An aspartate in a loop beside a helix was the most distinctive residue of this site, an acidic point next to a stretch of proline, small hydrophobic side chains and arginines. It belonged to an AcrR family transcriptional regulator from Petropleomorpha daqingensis, possibly represented here by a single domain, and the binder was a nanobody of 114 residues.

Target sequence: MDMQGLATELGVTRMTLHRHTGGRDRLIGEALWQLSAQAWARSEEEVDGDRRPDDGELRSARVIRAFNGRLVESRAVRTLLDTEPELSLRLITDPDGPIQPRTIARTLRLIESDERAGRLRPVIAREDLAYALVKLAEAFLFGDLAAGRPVALQTANQVQTALLEAGRTRPGGT

Starting nanobody: QVQLVESGGGLVQAEGSLRLSCLVSGDVEDVFEMGWYRQAPGKQREFVARILGSGRISYADSVRGRFTISKDNSKKTLYLQMGSLQPEDTAVYYCRLISDDDYWGQGTQVTVSS

Structure prediction before any mutation:
Amino acid sequence: MDMQGLATELGVTRMTLHRHTGGRDRLIGEALWQLSAQAWARSEEEVDGDRRPDDGELRSARVIRAFNGRLVESRAVRTLLDTEPELSLRLITDPDGPIQPRTIARTLRLIESDERAGRLRPVIAREDLAYALVKLAEAFLFGDLAAGRPVALQTANQVQTALLEAGRTRPGGT
Amino acid sequence: QVQLVESGGGLVQAEGSLRLSCLVSGDVEDVFEMGWYRQAPGKQREFVARILGSGRISYADSVRGRFTISKDNSKKTLYLQMGSLQPEDTAVYYCRLISDDDYWGQGTQVTVSS
């Protein structure tokens, strides 16, 4: 598949392809980020639109769980990990690349929002917590997907939620 | 709109010094990281230095001890003080700011003559 065909399949423009040094690899990284950004936005909409009573669980935990589910179910993400497993995993986990730093930043925003609302006092520094949550997703979700192993999505969600909820404050009115 | 504008690049002799500045225009909430990267001709862009929102600082091994990153929040400016410059430090230097979005400056050329 040439670069134009790949750009079309992943939903990126010719202008995006034209601007990136490194060509194909950079294009794939930006496409993976676009998919991730859409999943983040949809997960926040889902959680914020949920009309069911708040069960006291942190918003950050609910959004991250929805995000993990959307990524694991994404056909585009699975296709990239199936066809380019080493490259995709490298692009996702590169601390200086287009994906990991922005994923950590979004995770940190969720943590800080719960802190400002008085719902959370993180048990470790908030930047370290955001980093740890992202590293857990990398290990449980993307490492296993890239290796063709079964993804332990429920376990990943439970561990990330437990780490967040350890700092939960101000229990509900019960 | 957020923009990053680098300045302070130029031509300098080996063992010389330069100070790079990066002015952040516009408002950015929840800054996760500000940093410097560089790209030499024919090479991939590489990390140089960063400051996290917490104040935690990291350097690439190749510049540790010679370069100092700092910021002035009141002036919305990131700095890179570069000392003991060598020809291998020749590159375009880029400012990066990561928040909800990933911002890059246009770059400033640093050329170290032998």
């Amino acid at each position: 598949m040439d670069m134009q065909g790949l750009a079309t399949e992943l939903g990126v423009t010719r202008m995006t392809l034209h601007r990136h040094t490194g060509g194909r690899d950079r294009l794939i990284g930006e496409a993976l980020w676009q998919l991730s950004a859409q999943a983040w936005a949809r997960s926040e909409e889902e959680v914020d639109g949920d009309r069911r009573p708040d069960d006291g669980e942190l918003r950050s935990a609910r959004v991250i769980r929805a995000f993990n589910g959307r990524l694991v179910e994404s056909r585009a993400v699975r296709t990239l990990l199936d066809t380019e497993p080493e490259l995709s995993l490298r692009l996702i986990t590169d601390p200086d690349g287009p994906i990991q730093p922005r994923t950590i930043a979004r995770t940190l925003r969720l943590i800080e929002s719960d802190e400002r609302a008085g719902r959370l006092r993180p048990v470790i520094a908030r930047e370290d917590l955001a980093y740890a949550l992202v590293k857990l997703a990398e290990a449980f979700l993307f490492g296993d997907l890239a290796a063709g192993r079964p993804v332990a999505l429920q376990t990943a969600n439970q561990v990330q939620t437990a780490l967040l909820e350890a700092g939960r404050t101000r229990p509900g009115g019960t | 709109q957020v923009q990053l504008v680098e300045s302070g690049g130029g031509l300098v002799q080996a063992e010389g010094s330069l100070r790079l500045s990066c002015l952040v225009s516009g408002d950015v909430e929840d800054v996760f990281e500000m940093g410097w990267y560089r790209q030499a001709p024919g090479k991939q862009r590489e990390f140089v230095a960063r400051i996290l929102g917490s104040g935690r600082i990291s350097y690439a091994d190749s510049v540790r001890g010679r370069f100092t990153i700092s910021k002035d929040n009141s002036k919305k400016t990131l700095y890179l003080q570069m000392g003991s410059l060598q020809p291998e430090d020749t590159a375009v230097y880029y400012c990066r700011l990561i928040s909800d979005d990933d911002y890059w400056g246009q770059g400033t050329q640093v050329t170290v003559s032998s």

All structures and binding outcomes described here were computed predictions, and none was measured. Residues are numbered sequentially along each chain, without an antibody numbering scheme.

In the starting model, that aspartate, the target's D96, was surrounded by the nanobody's Y37, F47, R50 and R96. The nanobody's F32 and I98 lay against the neighboring helix, while its R56 and D100 paired with the target's D128 and R109, respectively. This design served as the first lead, and each round was made from and compared with the current lead.

## Round 1: Position 98

With I to L at position 98, the variant's predicted affinity sank below that of the current lead. In CDR3, I98 had rested against the target's P101 and R102. The variant could not be placed with confidence, so its contacts were unknown. Leucine has the same volume as isoleucine but branches farther from the backbone, which suggested that shape mattered here as well as hydrophobicity.

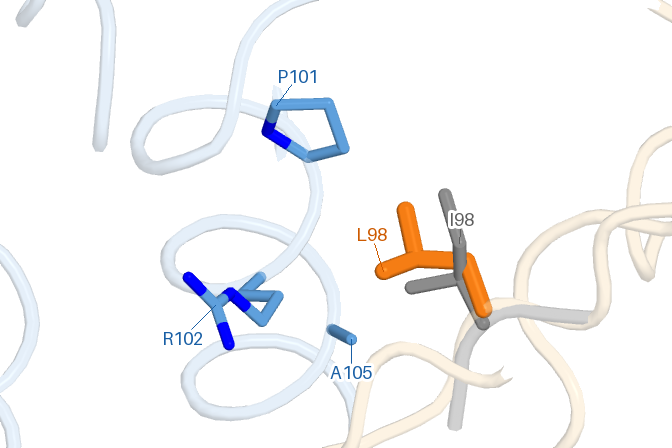
I to L at position 98, overlaid on the earlier pose near target P101, R102 and A105, with the old side chain gray, the new one orange and target residues blue. The close-ups each come from a single predicted structure, whose polar contacts are dashed; the text follows the consensus of the predictions, so the two can differ.

## Round 2: Position 96

R to K at position 96 was predicted to disfavor complex formation. The nanobody's R96, in CDR3, had hydrogen-bonded to the backbone of the target's D96 and G97, and no reliable pose emerged with lysine. Lysine keeps the positive charge but lacks the broad guanidinium group, which can reach neighboring carbonyls at once. Charge alone was apparently insufficient.

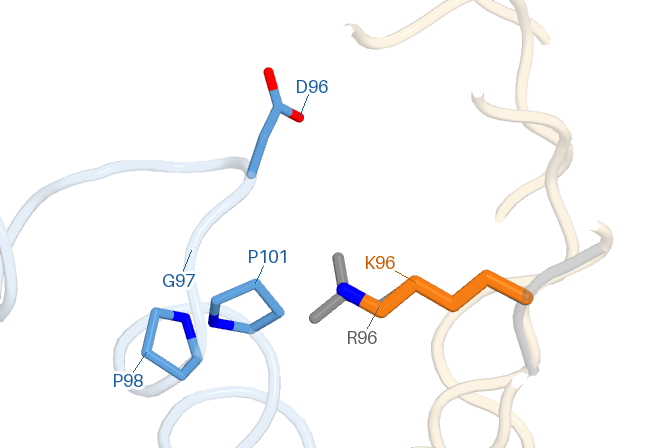
R to K at position 96, overlaid on the earlier pose beside target D96, G97, P98 and P101.

## Round 3: Positions 30, 54 and 56

With D to N at position 30, S to V at position 54 and R to S at position 56, predicted binding was reduced. The nanobody's D30 in CDR1 and S54 in CDR2 had only grazed the target's R109 and E127, whereas R56 had formed a salt bridge with the target's D128. Serine could not replace that charge pair, making it a plausible cause, but the mutations came together and the variant's pose was uncertain.

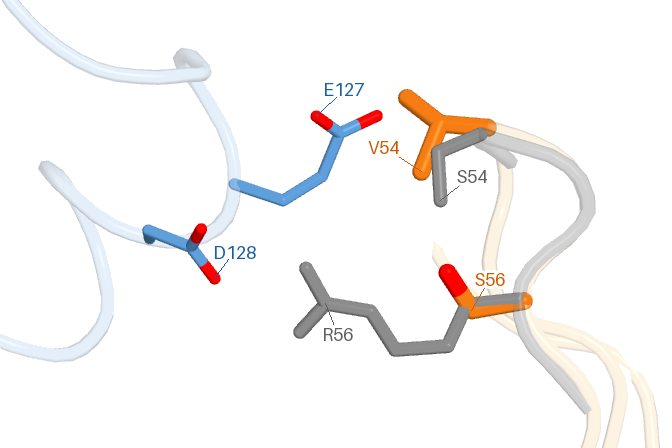
S to V at position 54 and R to S at position 56, overlaid on the earlier pose near target E127 and D128.

## Round 4: Positions 99 and 101

The variant carrying S to R at position 99 and D to G at position 101 fell below the current lead in predicted affinity. These CDR3 residues had made only glancing contact with the target's A105 and R102, and the new complex was not modelled convincingly. Such light contacts explained little. The mutations may have made the loop too positive for an arginine-rich helix, or the glycine may have loosened it.

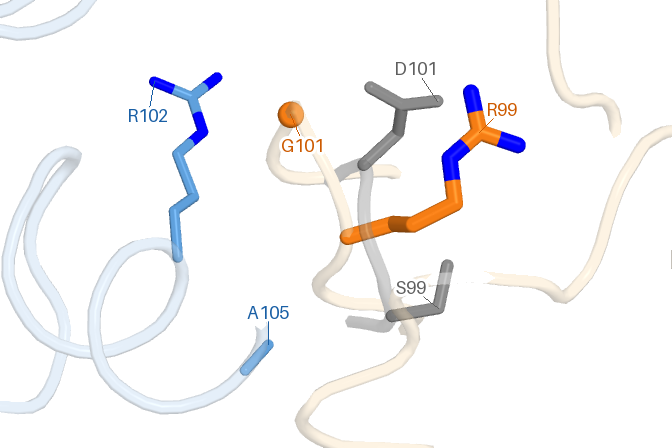
S to R at position 99 and D to G at position 101, with target R102 and A105.

## Round 5: Positions 96, 98 and 101

Together, R to V at position 96, I to M at position 98 and D to E at position 101 were expected to disfavor complex formation. No dependable pose was found. Valine could not supply the hydrogen bonds from the nanobody's R96 to the target loop, and methionine put a flexible chain where I98 had met the target's P101 and R102. The nanobody's D101 had merely brushed the target's R102. The share of each mutation could not be separated.

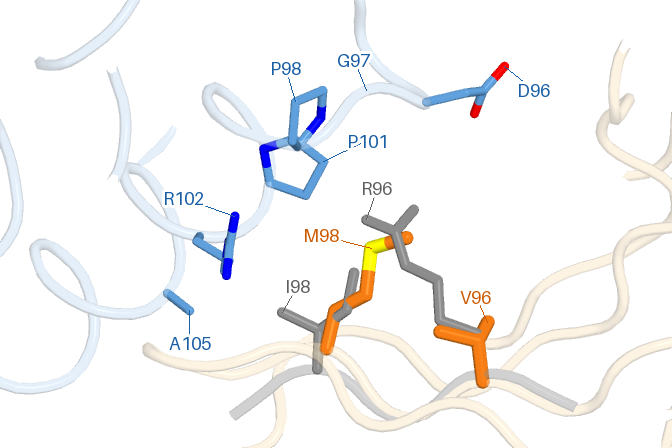
R to V at position 96 and I to M at position 98, overlaid on the earlier pose near target D96, G97, P101 and R102.

## Round 6: Position 96

With R to T at position 96, modelled binding was reduced. The variant again lacked a trustworthy pose. Threonine can donate a hydrogen bond, but it was probably too short to reach the backbone of the target's D96 and G97. Taken with the lysine result, this suggested that the position needed both the length and the end group of arginine.

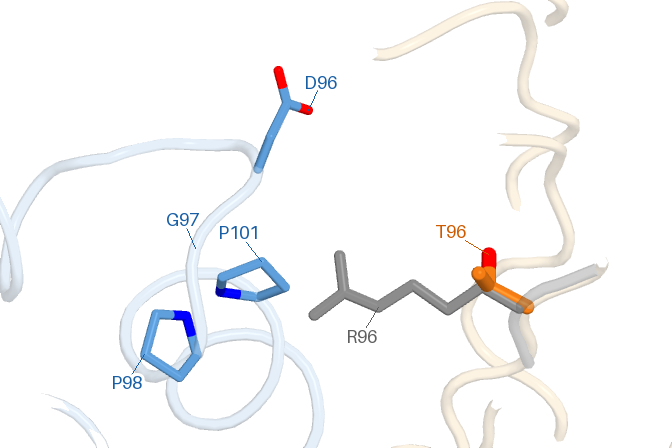
R to T at position 96, overlaid on the earlier pose beside target D96, G97, P98 and P101.

## Round 7: Positions 52 and 99

With L to S at position 52 and S to T at position 99, predicted affinity rose far above that of the current lead. The contacts did not explain the gain. Position 52, in CDR2, had no persistent contact with the target before or after, and T99 skimmed the target's A105 much as S99 had. An effect on loop shape was possible, though neither mutation could be credited alone. Both were carried forward in the new lead.

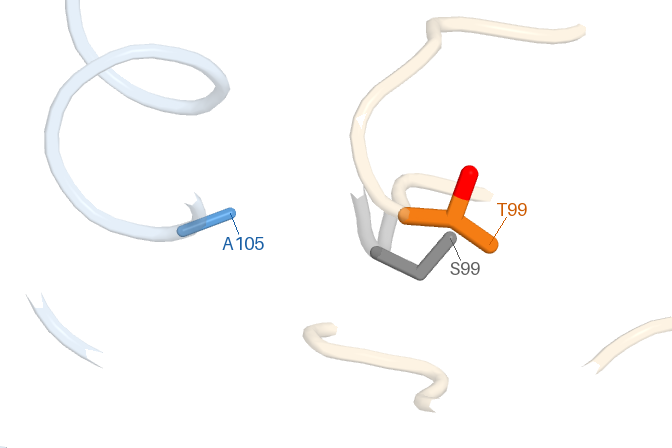
S to T at position 99, beside target A105.

## Round 8: Position 50

R to N at position 50 was predicted to disfavor complex formation strongly. In CDR2, R50 had formed a salt bridge with the target's D96, and the variant had no well-defined pose. Asparagine is polar but short and neutral, so it presumably left the carboxylate without an important counter-charge.

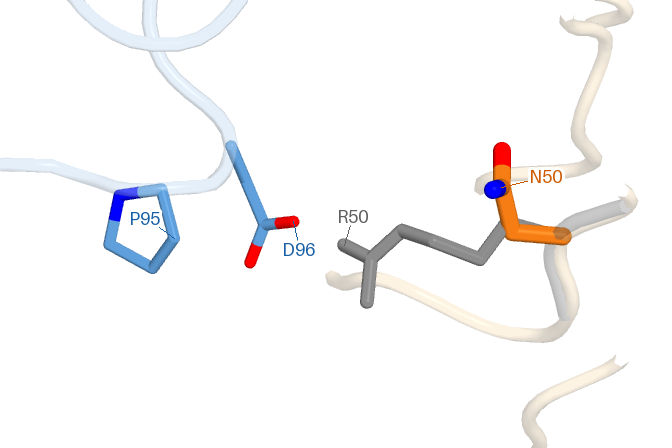
R to N at position 50, overlaid on the earlier pose beside target P95 and D96.

## Round 9: Positions 53 and 56

With G to E at position 53 and R to F at position 56, predicted binding was greatly reduced. The nanobody's G53 had made no lasting contact, while R56 had paired with the target's D128. The variant could not be positioned reliably. Removing a positive charge and adding a negative one near the target's E127 and D128 probably made CDR2 a poor electrostatic match, although losing glycine could also have strained the loop.

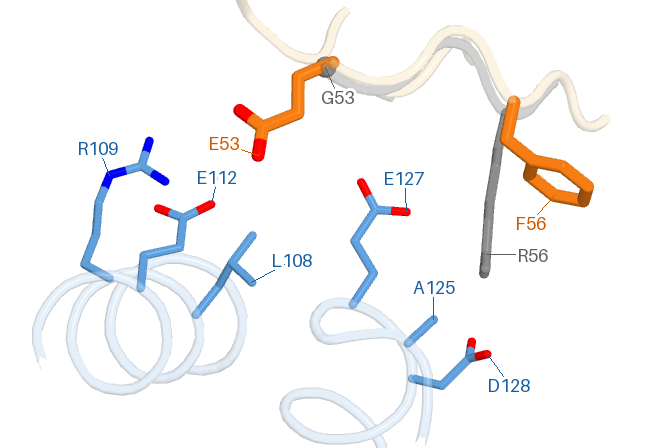
G to E at position 53 and R to F at position 56, overlaid on the earlier pose with target residues including E112, E127 and D128.

## Round 10: Positions 32, 33 and 100

The variant with F to Y at position 32, E to Y at position 33 and D to E at position 100 rose above the current lead in predicted affinity. In CDR1, F32 had lain against the target's I104, A105 and L108, whereas Y32 met P101, I104 and A105. The nanobody's E33 had no regular partner, but Y33 also settled against the target's P101. Aromatic rings pack well on proline, which may have contributed.

In CDR3, D100 had only lightly touched the target's W33, R102, R106 and R109 in the current lead. The longer E100 lay along R106 and formed a salt bridge with R109. The backbone of the nanobody's S54 also gained a hydrogen bond to the target's E127. All three mutations were kept, with their individual contributions unresolved.

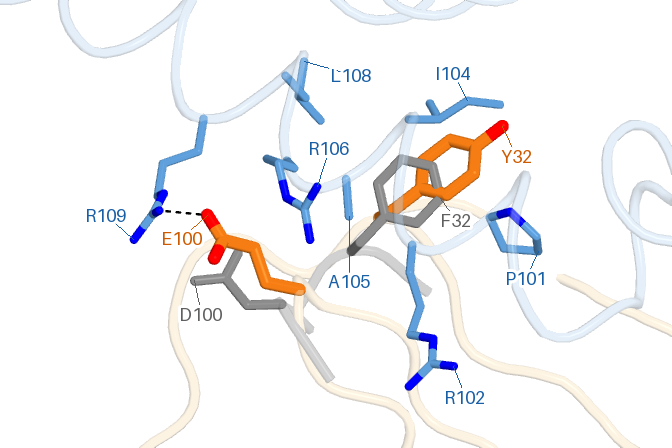
F to Y at position 32 and D to E at position 100, with target residues including P101, I104, A105, R106 and R109.

## Round 11: Position 50

R to I at position 50 was computed to disfavor complex formation strongly. Isoleucine could offer neither charge nor hydrogen bonds in place of the salt bridge from the nanobody's R50 to the target's D96, and the pose became uncertain. Since polar and hydrophobic replacements had both fared badly, the charge pair was the likely requirement.

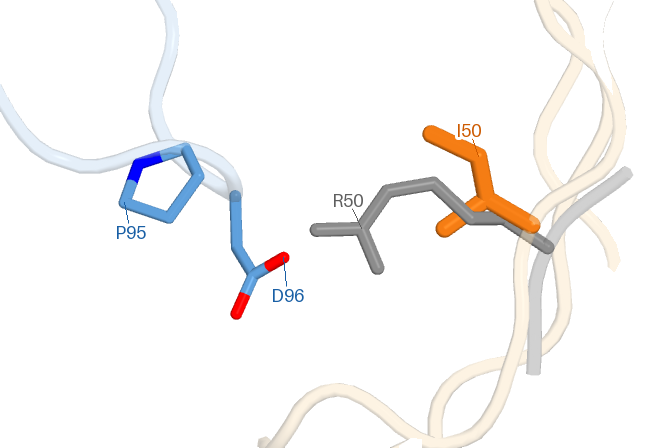
R to I at position 50, with target P95 and D96.

## Round 12: Position 98

With I to V at position 98, predicted binding was enhanced. V98 kept the contacts of I98 with the target's P101 and R102, and the nanobody's Y32 gained contact with the target's E127. Valine retains branching next to the backbone while shedding one carbon, so it may have let the surfaces settle together more comfortably. That reading also fitted the poorer results with leucine and with the variant containing methionine. V98 was carried forward.

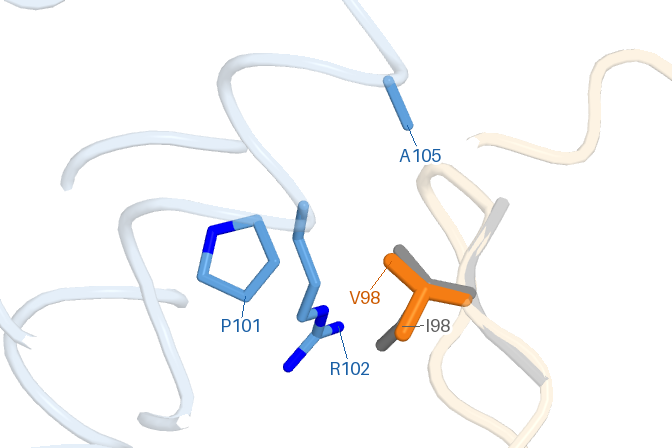
I to V at position 98, with target P101, R102 and A105.

## Round 13: Positions 52 and 98

With S to K at position 52 and V to I at position 98, predicted affinity dropped below that of the current lead. By this stage the nanobody's S52 was hydrogen-bonded to the target's E127. K52 only lay against that residue, forming no salt bridge despite its charge. I98 kept contact with the target's P101 but not R102. Elsewhere, the nanobody's Y32 lost contact with the target's E127, and Y33 lost a hydrogen bond to the backbone of the target's P95. Undoing the valine mutation probably contributed, leaving the cost of lysine unclear.

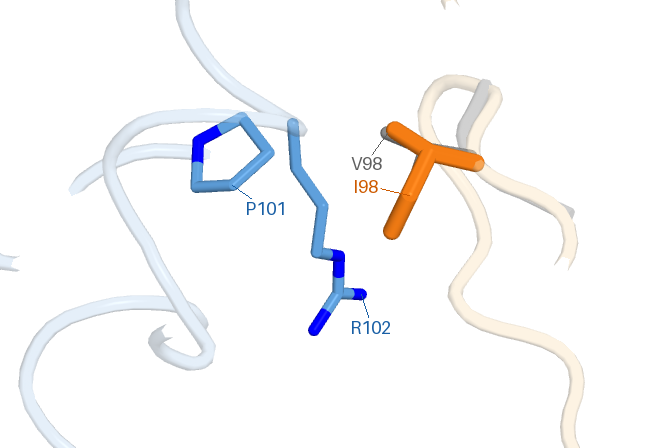
V to I at position 98, with target P101 and R102.

## Round 14: Positions 30 and 102

D to N at position 30 combined with D to R at position 102 was predicted to disfavor complex formation strongly. The nanobody's D30 had touched the target's R109 while sitting near the like-charged E112, and its D102 had rested against the target's R102. No credible pose was obtained. Placing arginine opposite arginine offered a plausible explanation, though this pair of mutations could not establish it.

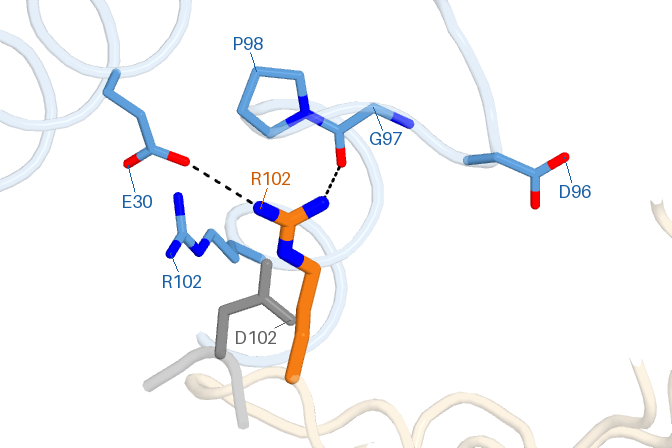
D to R at position 102, with target residues including D96, P98 and R102.

## Round 15: Position 30

With D to I at position 30, predicted binding was maintained at about the same level. I30 lay against the target's L108, R109 and E112, removing the closeness of like charges between D30 and E112. The backbone of the nanobody's G53 also gained a hydrogen bond to the target's E127. These apparent gains may have been offset by losing an acid near the target's R109. The current lead was retained.

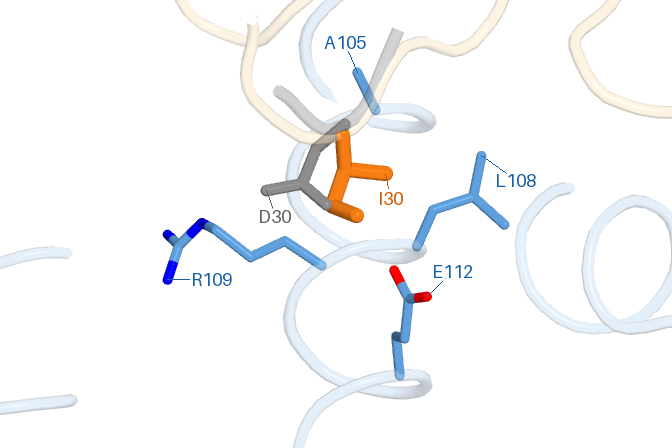
D to I at position 30, with target A105, L108, R109 and E112.

## Round 16: Positions 30 and 57

The variant with D to N at position 30 and I to K at position 57 stayed about level with the current lead in predicted affinity. N30 kept contact with the target's R109 and hydrogen-bonded to E112, while position 57, in CDR2, had no sustained contact in either form. The nanobody's G53 backbone gained a hydrogen bond to the target's E127, but Y32 lost contact with it. Neither mutation was kept. The tolerance of N30 here pointed toward its companion mutations as the causes of the losses in rounds 3 and 14.

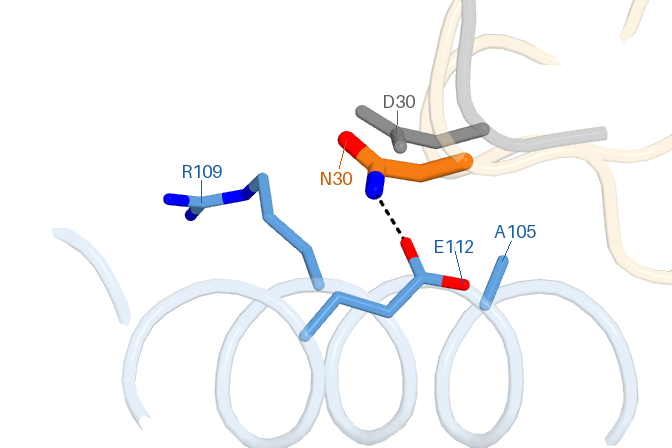
D to N at position 30, with target A105, R109 and E112.

## Round 17: Positions 32 and 52

Y to K at position 32 together with S to F at position 52 was expected to disfavor complex formation strongly. The nanobody's Y32 had spanned the target's P101, I104, A105, L108 and E127, and S52 had hydrogen-bonded to E127. The variant's pose was unresolved. Lysine lacked the flat ring that had covered this largely nonpolar patch, and phenylalanine replaced a small hydroxyl-bearing side chain with hydrophobic bulk. Either could have been responsible.

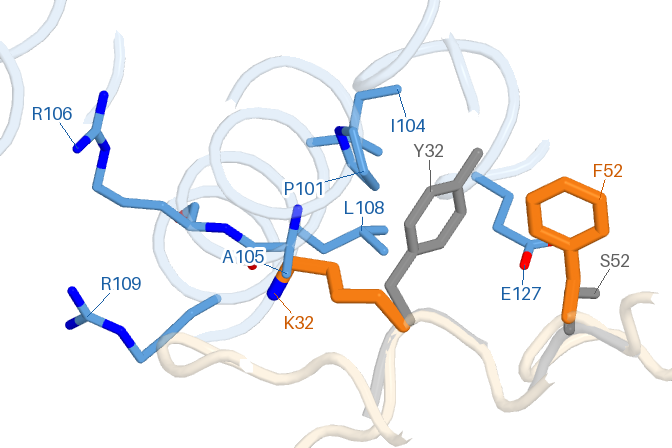
Y to K at position 32 and S to F at position 52, overlaid on the earlier pose near target P101, I104, A105, L108 and E127.

## The resulting design and its target

The best design overall was the lead from round 12, which had a confidently modelled interface and was predicted to bind far better than the starting nanobody. It carried F to Y at position 32, E to Y at position 33, L to S at position 52, I to V at position 98, S to T at position 99 and D to E at position 100.

Final nanobody: QVQLVESGGGLVQAEGSLRLSCLVSGDVEDVYYMGWYRQAPGKQREFVARISGSGRISYADSVRGRFTISKDNSKKTLYLQMGSLQPEDTAVYYCRLVTEDDYWGQGTQVTVSS

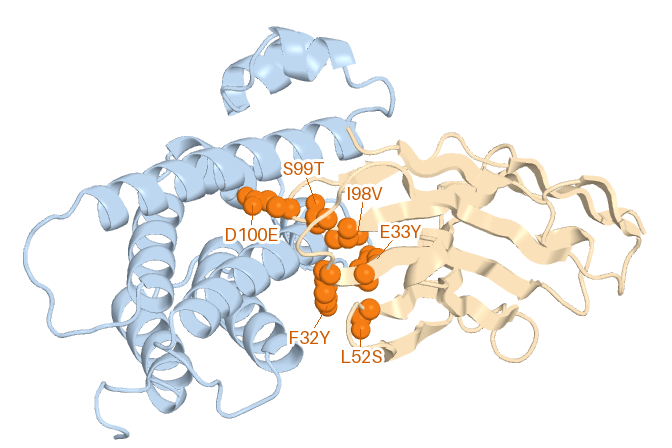
The whole final complex, with the target pale blue, the nanobody pale orange and the side chains that differ from the start as orange spheres.

The predictions most clearly favored arginines at nanobody positions 50 and 96, the first pairing with the target's D96 and the second bonding to the backbone of its D96 and G97. The framework residues Y37 and F47 completed that enclosure but were never varied. Against the helix around the target's P101, the predictions favored a compact valine at position 98 and, as part of a combined change, tyrosines at positions 32 and 33.

On either side, the favored designs matched the local charge. The nanobody's S52, S54 and R56 offered hydroxyls and a positive charge to the target's E127 and D128, while its E100 and D102 faced the arginines of the helix. Position 30 tolerated acidic, neutral polar and hydrophobic side chains. The predictions argued against replacing R50 or R96, or putting anything larger than valine at position 98. Less certainly, because these mutations came in groups, they also argued against losing R56 or the ring at position 32, adding bulk at position 52, placing an acid at position 53, or making CDR3 more positive.